Designing a minibinder against a GntR-type protein

A protein surface that mixes exposed strand backbone, nonpolar side chains and several arginines poses a threefold chemical problem: a binder has to supply hydrogen-bond partners, cover oily patches and accommodate charge, all with one small fold. The target here is an HTH GntR-type domain-containing protein from Actinomycetes. All structures and outcomes are computed, so each gain or loss in binding is a prediction that no experiment has checked.

Target sequence: MSRAPRYQVIYDDLVSQIRAGALSKDSRLPGETELAKQYGVSRMTVRQALDLLESERFVIRRQGSGTFVSDHAEHGRRLNRLRSFADEIADTGGTASSRVVRCETAPASAEVAEAFGIAEGDLTNRLTRVRLIGGVPAALQDAWVPYSAAPSLSREPLVDDSLYRTLTKRFGVELRYADQSMVAVLLDAEQADLLGTQPGRPALEIHRTTYGSRGEVVEFTTSWTLPEFPFLMRIDAE

Starting binder sequence: MSIEREEYEDEDGNIHLKMRIDLESENGFRLTTHVGLVSKDEELIEEFASFAIKLSEIFVDEEKASIFY

Computed backbone of the complex, before any changes:
């Protein structure tokens, strides 16, 4: 694993101090030179961290006066919590696991065939997984992959429990761009059952279509992510 | 990064948010994200918009996206 960028380490530390109250509302931060000395980094690295803090409303710069903890640090705290949870999911991929609900070849429906530019009835791969974090269901993913992109996808376990890595490493698929949509929805009965929860709970629905180097669709995934996990747990006020 | 944002309030006081977020990673991977939320809570609308931007920044990174997908 690559190490986190130096400015991100500084950012995280300063956010921690703001959250803990060590850097209180309206207080002035040390200047860039002093921060660079404190963290053992260049002034440019400190500036990058401060730019990020300002963009997320943890701090406000006042020309000629310095950098101050924002009166709106509450929003920054919420954004930091959301960012931290999202980063944690990305960073904890090695501790995440999956329960495979379905992994099979299936004939394309009219809708899937249109999305892939193939004939109705042509073979596809369908992979349905419940994603678990710490043994607790966190997301339901329903993925379709054209058979031609990944023949026999269903015959072996995924590389690193990852559809993307399986496509790239085992099948040589190049991933060039994706379109995705994000909407808040209420879980239906089947989704809730698979996720071990009740119908009508809010979830984040993400549709993601990924394209290869020739503009061909290589996968189409719909995901439902539960609100008590990092993306959504902190949208509520604390 | 480019962001297009629209919102309107309906008869019942619900605020409808629509966004389009276009990103490109250092490796040239491109991601377009479409965002939708309906709520009466204007503060929630703003928090969700900010969250969607950050999540998109994570998912445009192919290595991080590979952990989730």
């Amino acid at each position: 694993m690559s190490r986190a960028p130096r400015y991100q380490v500084i950012y995280d530390d300063l956010v921690s101090q703001i959250r803990a109250g060590a850097l209180s509302k309206d207080s002035r931060l040390p200047g860039e030179t002093e921060l660079a000395k404190q963290y053992g980094v260049s002034r440019m690295t400190v500036r990058q961290a401060l730019d990020l803090l300002e963009s997320e409303r943890f701090v406000i710069r006042r020309q000629g006066s310095g950098t101050f903890v924002s009166d709106h640090a509450e929003h920054g705290r919420r954004l930091n919590r959301l960012r931290s949870f999202a980063d944690e999911i990305a960073d904890t991929g090695g501790t995440a696991s999956s329960r495979v609900v379905r992994c099979e070849t299936a004939p394309a429906s009219a809708e899937v065939a249109e999305a892939f530019g193939i004939a109705e009835g042509d073979l596809t791969n369908r992979l349905t997984r419940v994603r678990l974090i710490g043994g607790v269901p966190a997301a339901l993913q329903d993925a379709w992959v054209p058979y031609s992109a990944a023949p026999s996808l269903s015959r072996e376990p995924l590389v690193d429990d990852s559809l993307y890595r399986t496509l790239t490493k085992r099948f040589g698929v190049e991933l060039r761009y994706a379109d995705q949509s994000m909407v808040a929805v209420l879980l239906d009965a089947e989704q809730a059952d698979l996720l071990g929860t009740q119908p009508g709970r809010p979830a984040l629905e993400i549709h993601r279509t990924t394209y290869g180097s020739r503009g061909e669709v290589v996968e189409f995934t719909t995901s439902w992510t539960l609100p008590e996990f990092p993306f959504l747990m902190r949208i509520d006020a604390e | 990064m480019s962001i297009e944002r629209e919102e309107y309030e309906d008869e019942d006081g619900n605020i409808h948010l629509k966004m389009r977020i276009d990103l490109e990673s250092e490796n040239g991977f491109r991601l377009t994200t479409h965002v939708g939320l309906v709520s009466k809570d204007e503060e929630l609308i703003e928090e969700f918009a900010s969250f969607a931007i950050k999540l998109s920044e994570i998912f445009v990174d192919e290595e991080k996206a590979s952990i989730f997908y």

In the starting model, the binder's third strand pairs with the target's strand from Arg176 to Met182. Its first helix lies against target residues that include Leu204 and Phe231, and its short second helix and tail reach the target's Arg129, Arg131, Tyr164 and Arg165. Each trial edits the incumbent, meaning the best binder so far, and is compared with it.

What does Thr32Ile/Glu47Lys do to the starting design? Predicted affinity is lower, and the start remains the incumbent. On the third strand, Ile32 keeps threonine's backbone hydrogen bonds to the target's Ala178 and Gln180 and adds contact with Tyr177. In the first helix, Glu47 has a salt bridge to the target's Arg78, whereas Lys47 finds no lasting partner. Reversing that charge is a plausible cost, but the binder also moves and neither edit is tested alone.

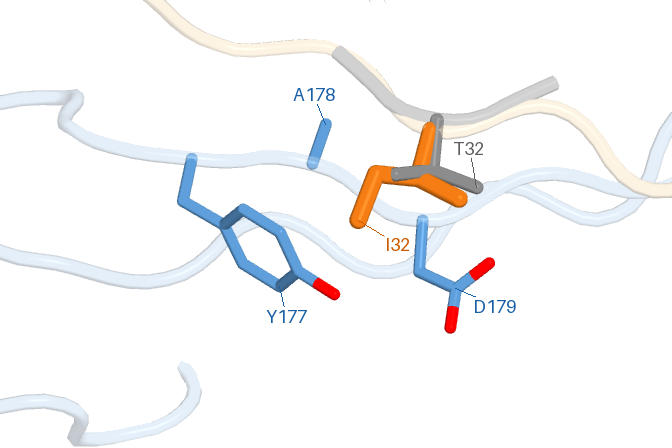
Thr32Ile beside the target's Tyr177, Ala178 and Asp179, with the old side chain gray, the new one orange and target residues blue. These views use one predicted model apiece and draw its polar contacts as dashes; a bond that most other predictions lack is treated as absent in the text.

How does Val35Arg/Ile67Asp fare? It comes out far behind in the prediction and is dropped. Val35 only grazes the target's Met182, while Arg35 rests against it and hydrogen-bonds to its backbone. Asp67, in the second helix, keeps the backbone bond to the target's Arg131 and gains a salt bridge to Arg165. However, the binder settles differently and its Gly36 loses backbone pairing with Met182. New polar contacts may not repay a disturbed strand.

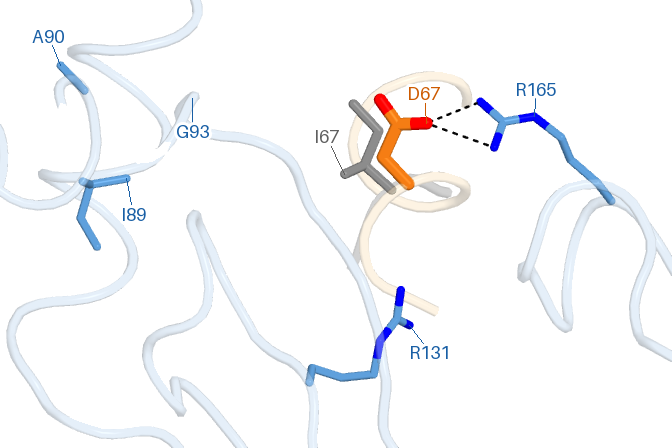
Ile67Asp with the target's Arg131 and Arg165.

What happens with Arg30Lys/Leu31Val? The pair falls behind in the prediction, leaving the incumbent unchanged. Lys30 no longer sets a positive charge close to the target's Arg176, but it also loses arginine's backbone bond to that residue and its contact with Tyr177. Leu31 covers the target's Ala178 and Gln180, while the shorter valine reaches only Gln180. The binder repositions, and the thinner contact along the strand may explain the loss.

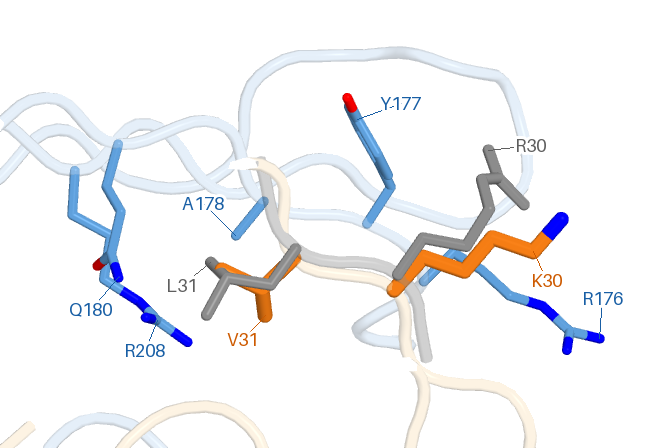
Arg30Lys/Leu31Val with the target's Arg176, Tyr177, Ala178 and Gln180.

Where does Phe29Tyr/Ala52Leu leave the design? Predicted affinity is much lower, so neither edit stays. Phe29, on the third strand, lies across the target's Leu175 through Ala178. Tyrosine's hydroxyl adds a hydrogen bond to the target's Arg208, but the Ala178 contact disappears. In the first helix, Ala52 skims the target's Met182, whereas Leu52 meets Leu204. The added bulk may displace the binder, which shifts and again loses the backbone bond from its Gly36.

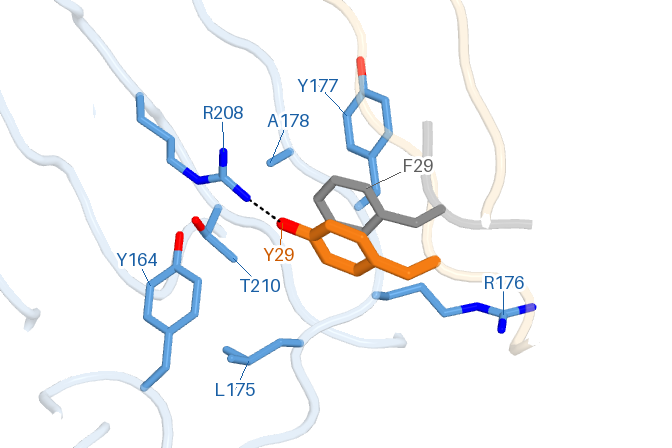
Phe29Tyr with the target's Leu175, Tyr177, Ala178 and Arg208.

What follows from Glu57Met/Tyr69Phe? It comes out ahead in the prediction and becomes the incumbent. At this stage neither residue at first-helix position 57 holds a contact with the target. At the tail, Phe69 keeps the backbone bonds to the target's Arg129 and Leu163 and the contacts with Tyr164 and Arg208, losing the one with Thr221. The binder moves, bringing its Phe48 onto the target's Ala184 and Pro202 and its Phe51 onto Thr225. Shedding a partly buried hydroxyl or reseating the helix could help, but the credit cannot be divided.

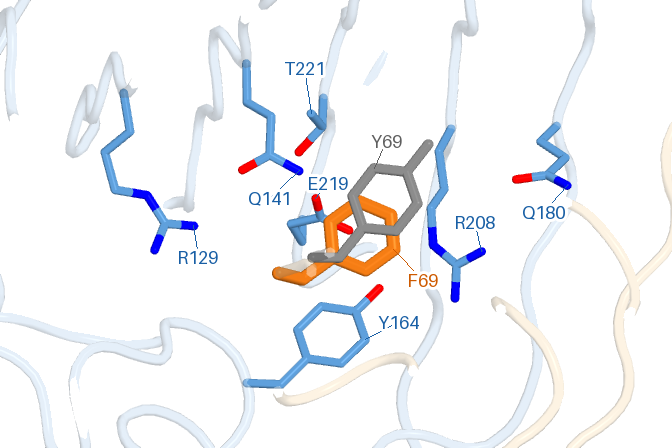
Tyr69Phe with the target's Arg129, Tyr164, Arg208 and Thr221.

What is the effect of Ile67Glu alone? Predicted affinity is lower, and isoleucine stays. In the new incumbent, Ile67 leans on the target's Met233 as well as bonding to Arg131 through its backbone. Glutamate keeps only the backbone bond, and elsewhere the salt bridge from the binder's Glu47 to the target's Arg78 goes. Together with the aspartate trial, this suggests that the position suits a nonpolar side chain better than an acid, despite the nearby arginines.

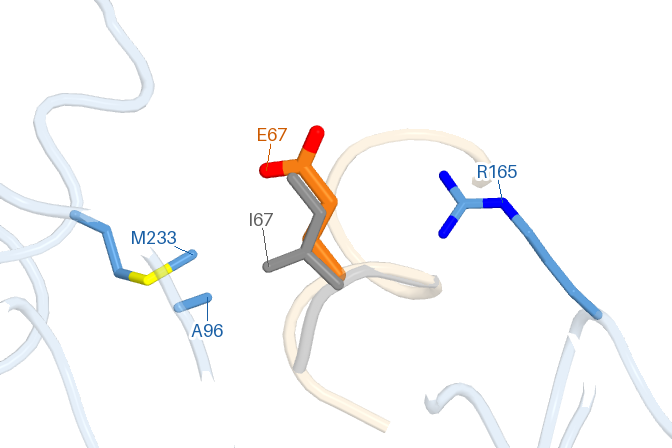
Ile67Glu with the target's Ala96, Arg165 and Met233.

How does Leu31Tyr/Glu43Leu compare? The prediction puts it far behind, and it is set aside. Tyr31 touches the target's Ala178 but gives up leucine's contact with Gln180. In the first helix, Glu43 hydrogen-bonds to the target's His72, which Leu43 can only brush. A rigid ring may fit poorly where leucine sits, and the lost hydrogen bond could add to the cost.

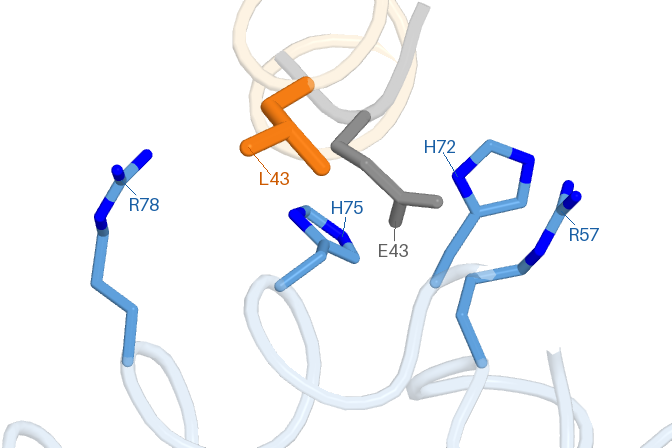
Glu43Leu with the target's Arg57, His72, His75 and Arg78.

What comes of Leu31Val/Leu44Trp? Predicted affinity drops sharply, so the incumbent stands. This time Val31 retains contact with both Ala178 and Gln180 of the target. Leu44, in the first helix, has no regular partner, while Trp44 reaches the target's Arg78. Meanwhile the binder's Phe48 leaves the target's Pro202, and its Phe51 leaves Thr225 and Leu226. The large indole may gain its contact at the expense of the helix's existing fit.

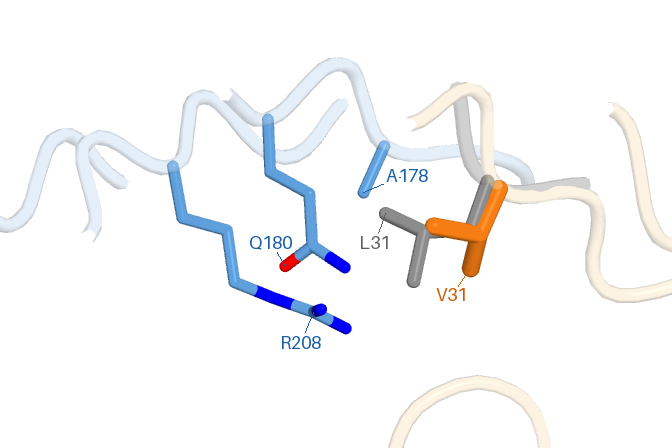
Leu31Val with the target's Ala178, Gln180 and Arg208.

Which way does Phe29Tyr/Val35Thr go? It comes out behind in the prediction and is not kept. Tyr29 again trades contact with the target's Ala178 for a hydrogen bond to Arg208. Thr35 lies closer against the target's Met182 than valine does and bonds to its backbone. As with Arg35, the binder moves and its Gly36 loses the pairing with Met182; its Glu47 also loses the salt bridge to the target's Arg78. The new bonds seem to come at the price of established ones.

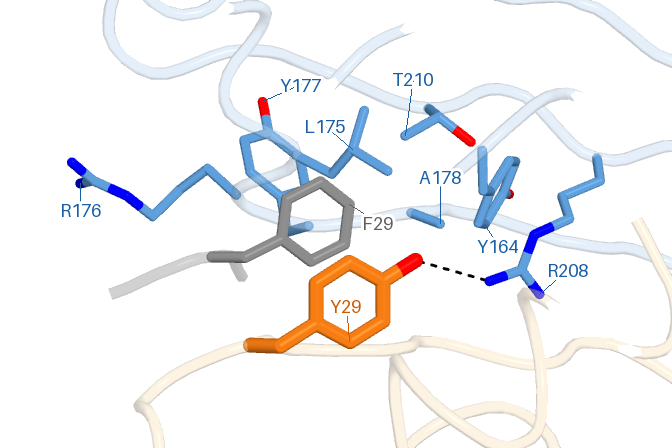
Phe29Tyr with the target's Tyr164, Leu175, Ala178 and Arg208.

What does Ile3Met change? Predicted affinity is higher, and Met3 joins the incumbent. The position is on the binder's first strand, where neither isoleucine nor methionine keeps in touch with the target. The contacts do not explain this result.

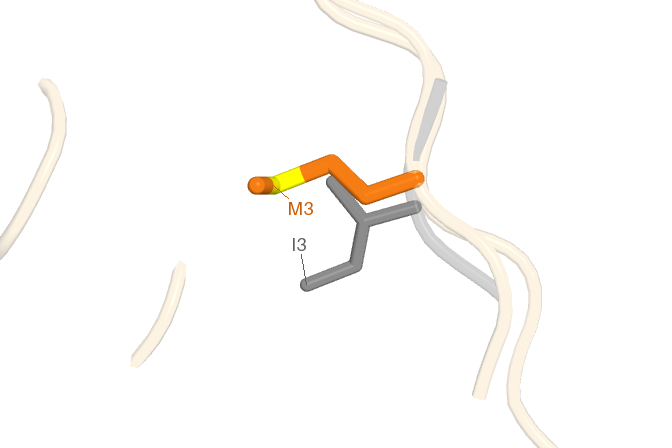
Ile3Met, with no target residue close enough to be drawn.

How does Glu63Lys/Ile67Glu turn out? The pair lands behind in the prediction and is discarded. In the second helix, Glu63 forms a salt bridge with the target's Arg165, while Lys63 has no stable partner, as might be expected of a positive charge near arginine. Glu67 again loses the target's Met233, and the binder's Glu47 parts from the target's Arg78. Since Ile67Glu is unfavorable alone, the lysine's own share is uncertain.

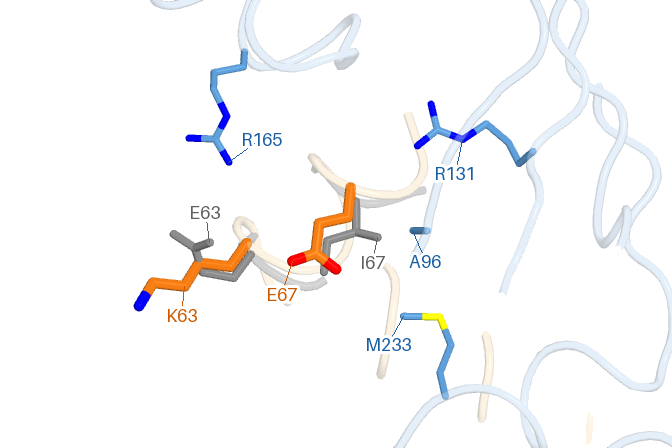
Glu63Lys/Ile67Glu with the target's Arg131, Arg165 and Met233.

What does the prediction make of Ser50Asp? It comes out behind, so serine remains. Ser50, in the first helix, lightly touches the target's His75 and Leu79, and aspartate holds neither. The binder's Glu46 also loses contact with His75. A carboxylate is harder to strip of water than a hydroxyl and may be unwelcome here without a partner.

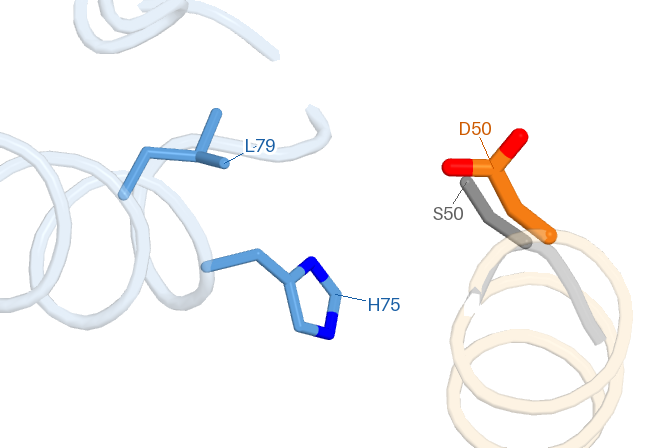
Ser50Asp with the target's His75 and Leu79.

What happens with Arg30Pro/Leu37Arg? Predicted affinity is far lower, and both edits are dropped. Arg30 makes backbone bonds to the target's Arg176 and Ala178. Proline, which has no amide hydrogen to donate, loses the Arg176 bond, though it still touches Tyr177. Further along the strand, Arg37 contacts the target's Ala184 as leucine does, but brings a charge to a nonpolar spot, and the binder's Phe48 leaves the target's Pro202 and Ala203. Either change could be responsible.

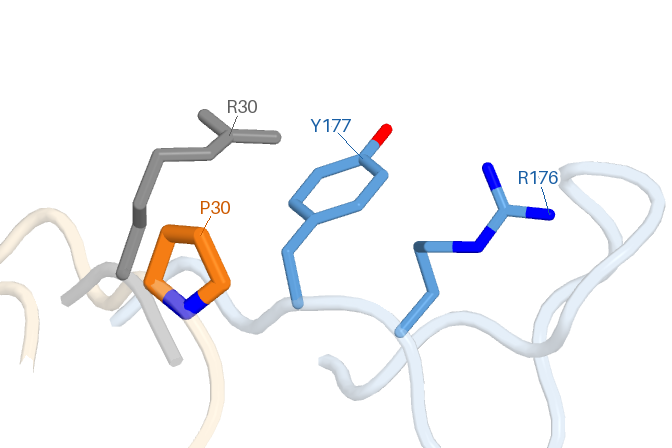
Arg30Pro with the target's Arg176 and Tyr177.

How does Leu55Tyr fare? It finishes far behind in the prediction, and leucine is retained. Leu55, in the first helix, nestles among the target's Met182, Thr225 and Phe229. Tyrosine keeps Met182 and Phe229 but exchanges Thr225 for Ile206, while the binder's Phe48 loses the target's Pro202 and Ala203. This lone edit suggests that a long ring with a polar tip overfills the pocket and unsettles the helix.

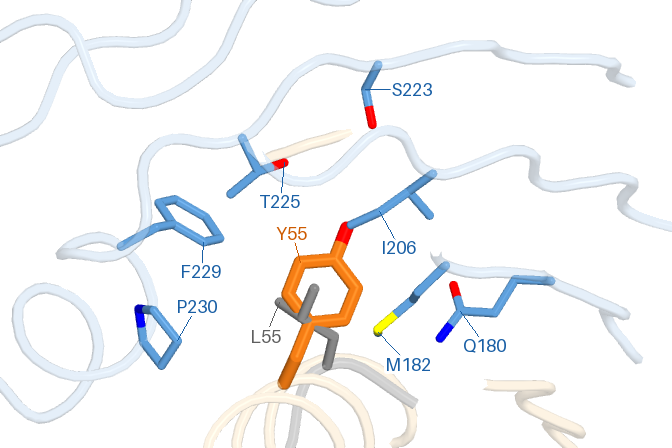
Leu55Tyr with the target's Met182, Ile206, Thr225 and Phe229.

What is the result of Leu31Ser? Predicted affinity is lower, leaving the incumbent in place. Serine hardly reaches the target's Ala178 and Gln180, both of which leucine covers, and the binder's Leu55 loses contact with the target's Met182. This edit isolates position 31. Read alongside the valine and tyrosine variants, it suggests that leucine's size, shape and nonpolar character all suit the spot.

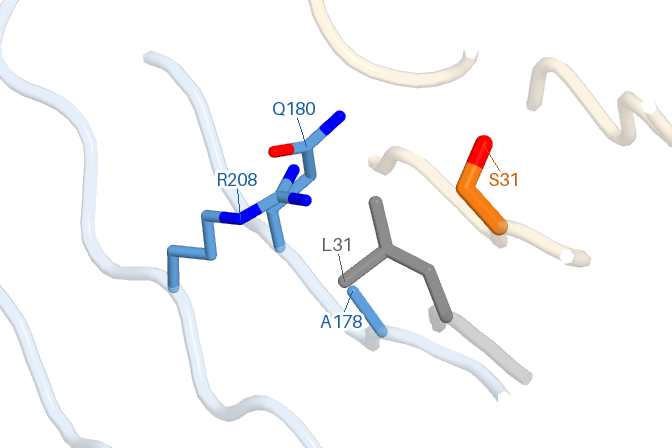
Leu31Ser with the target's Ala178, Gln180 and Arg208.

And how does Arg30Lys/Leu31Ser compare? It comes out behind in the prediction and is not carried forward. Here Lys30 preserves arginine's backbone bonds to the target's Arg176 and Ala178 and its contact with Tyr177. Ser31 makes only glancing contact with the target, and the binder's Leu55 again leaves the target's Met182. The serine is probably enough to account for the loss.

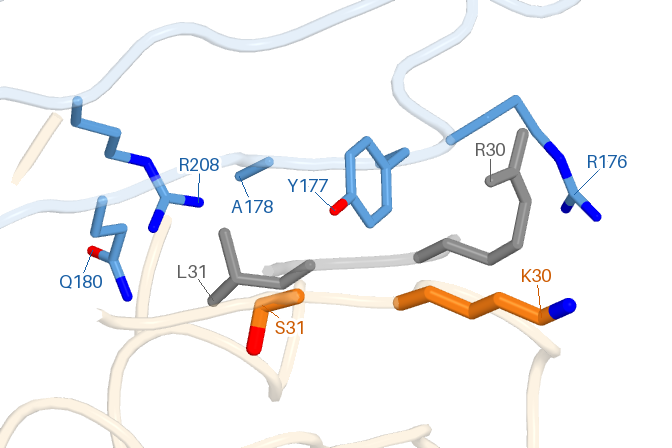
Arg30Lys/Leu31Ser with the target's Arg176, Tyr177, Ala178 and Gln180.

What does Ile67Glu do now that the incumbent carries Met3? Predicted affinity is again lower, and Ile67 stays. Glutamate keeps the backbone bond to the target's Arg131 but loses Met233, and the binder's Glu46 and Glu47 lose the target's His75 and Arg78, respectively. The repeat supports the inference that an acid is a poor substitute for isoleucine here.

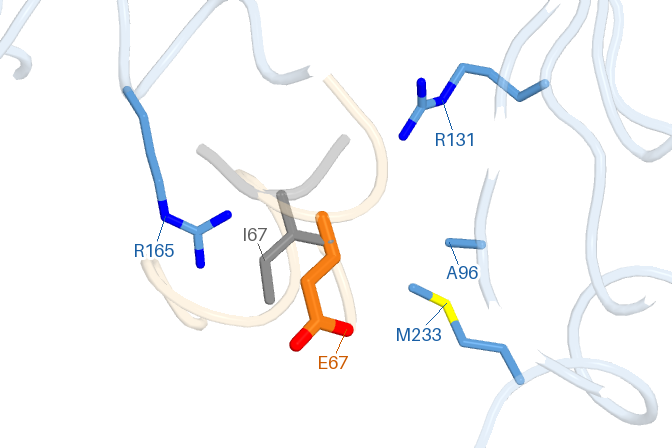
Ile67Glu with the target's Arg131, Arg165 and Met233.

What follows from Gly36Asn/Lys64Arg? The pair comes out ahead in the prediction and becomes the incumbent. Asn36 maintains glycine's backbone pairing with the target's Met182, and the binder's Val35 now rests on that methionine. In the second helix, Lys64 just brushes the target's Met233 and Ile235, whereas Arg64 lies against both and against Pro5. The binder's Lys54 also gains a salt bridge to the target's Glu56. Arginine's broad, flat end may cover this patch better, and asparagine may stiffen the strand, though neither is tested alone.

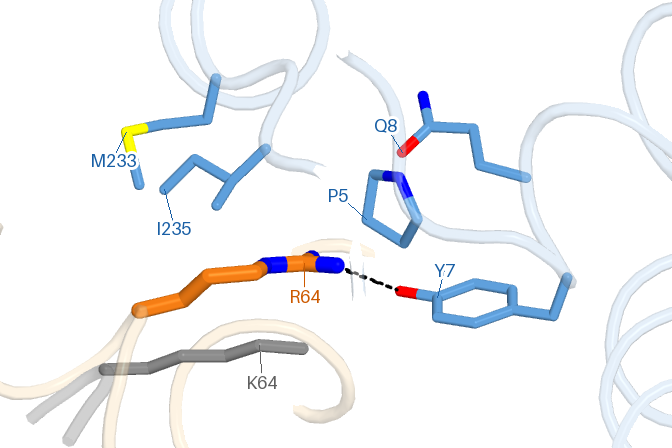
Lys64Arg with the target's Pro5, Met233 and Ile235.

That design is the best overall, carrying Ile3Met/Gly36Asn/Glu57Met/Lys64Arg/Tyr69Phe. Its predicted affinity is far higher than that of the start, and its interface is modelled with confidence. In this model the binder's Met57 also reaches the target's Tyr7, Gln48 and Leu52.

Final binder sequence: MSMEREEYEDEDGNIHLKMRIDLESENGFRLTTHVNLVSKDEELIEEFASFAIKLSMIFVDEERASIFF

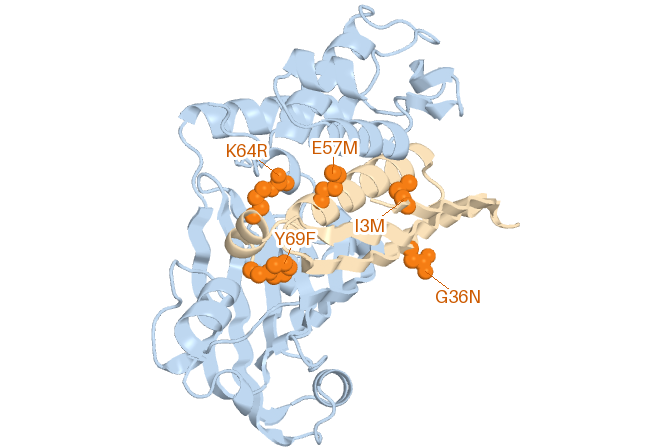
The whole final complex, with the target pale blue, the binder pale orange and side chains that differ from the start as orange spheres.

The predictions favor a binder whose positions 30, 32, 34 and 36 keep unbroken backbone pairing with the target's strand from Arg176 to Met182. Beside that pairing, they favor Phe29 and Leu31 over the target's Ala178 region. In the first helix, the binder's Phe48, Phe51 and Leu55 supply nonpolar cover for the target's Met182, Leu204, Thr225 and Phe229, with Ser50 preferred to an acid. Near the tail, the favored design has Arg64 and Ile67 against the target's Met233 and Phe69 against Tyr164. It also keeps acids at binder positions 47 and 63, facing the target's Arg78 and Arg165.

The clearest things to avoid, because single edits show them in the predictions, are tyrosine at binder position 55, serine at 31, glutamate at 67 and aspartate at 50. Paired edits also caution against proline in the pairing strand, lysine in place of either arginine-facing acid, and extra bulk at 44 or 52. Above all, the predictions favor preserving the strand pairing and the close nonpolar fit over adding a hydrogen bond or salt bridge that disturbs them.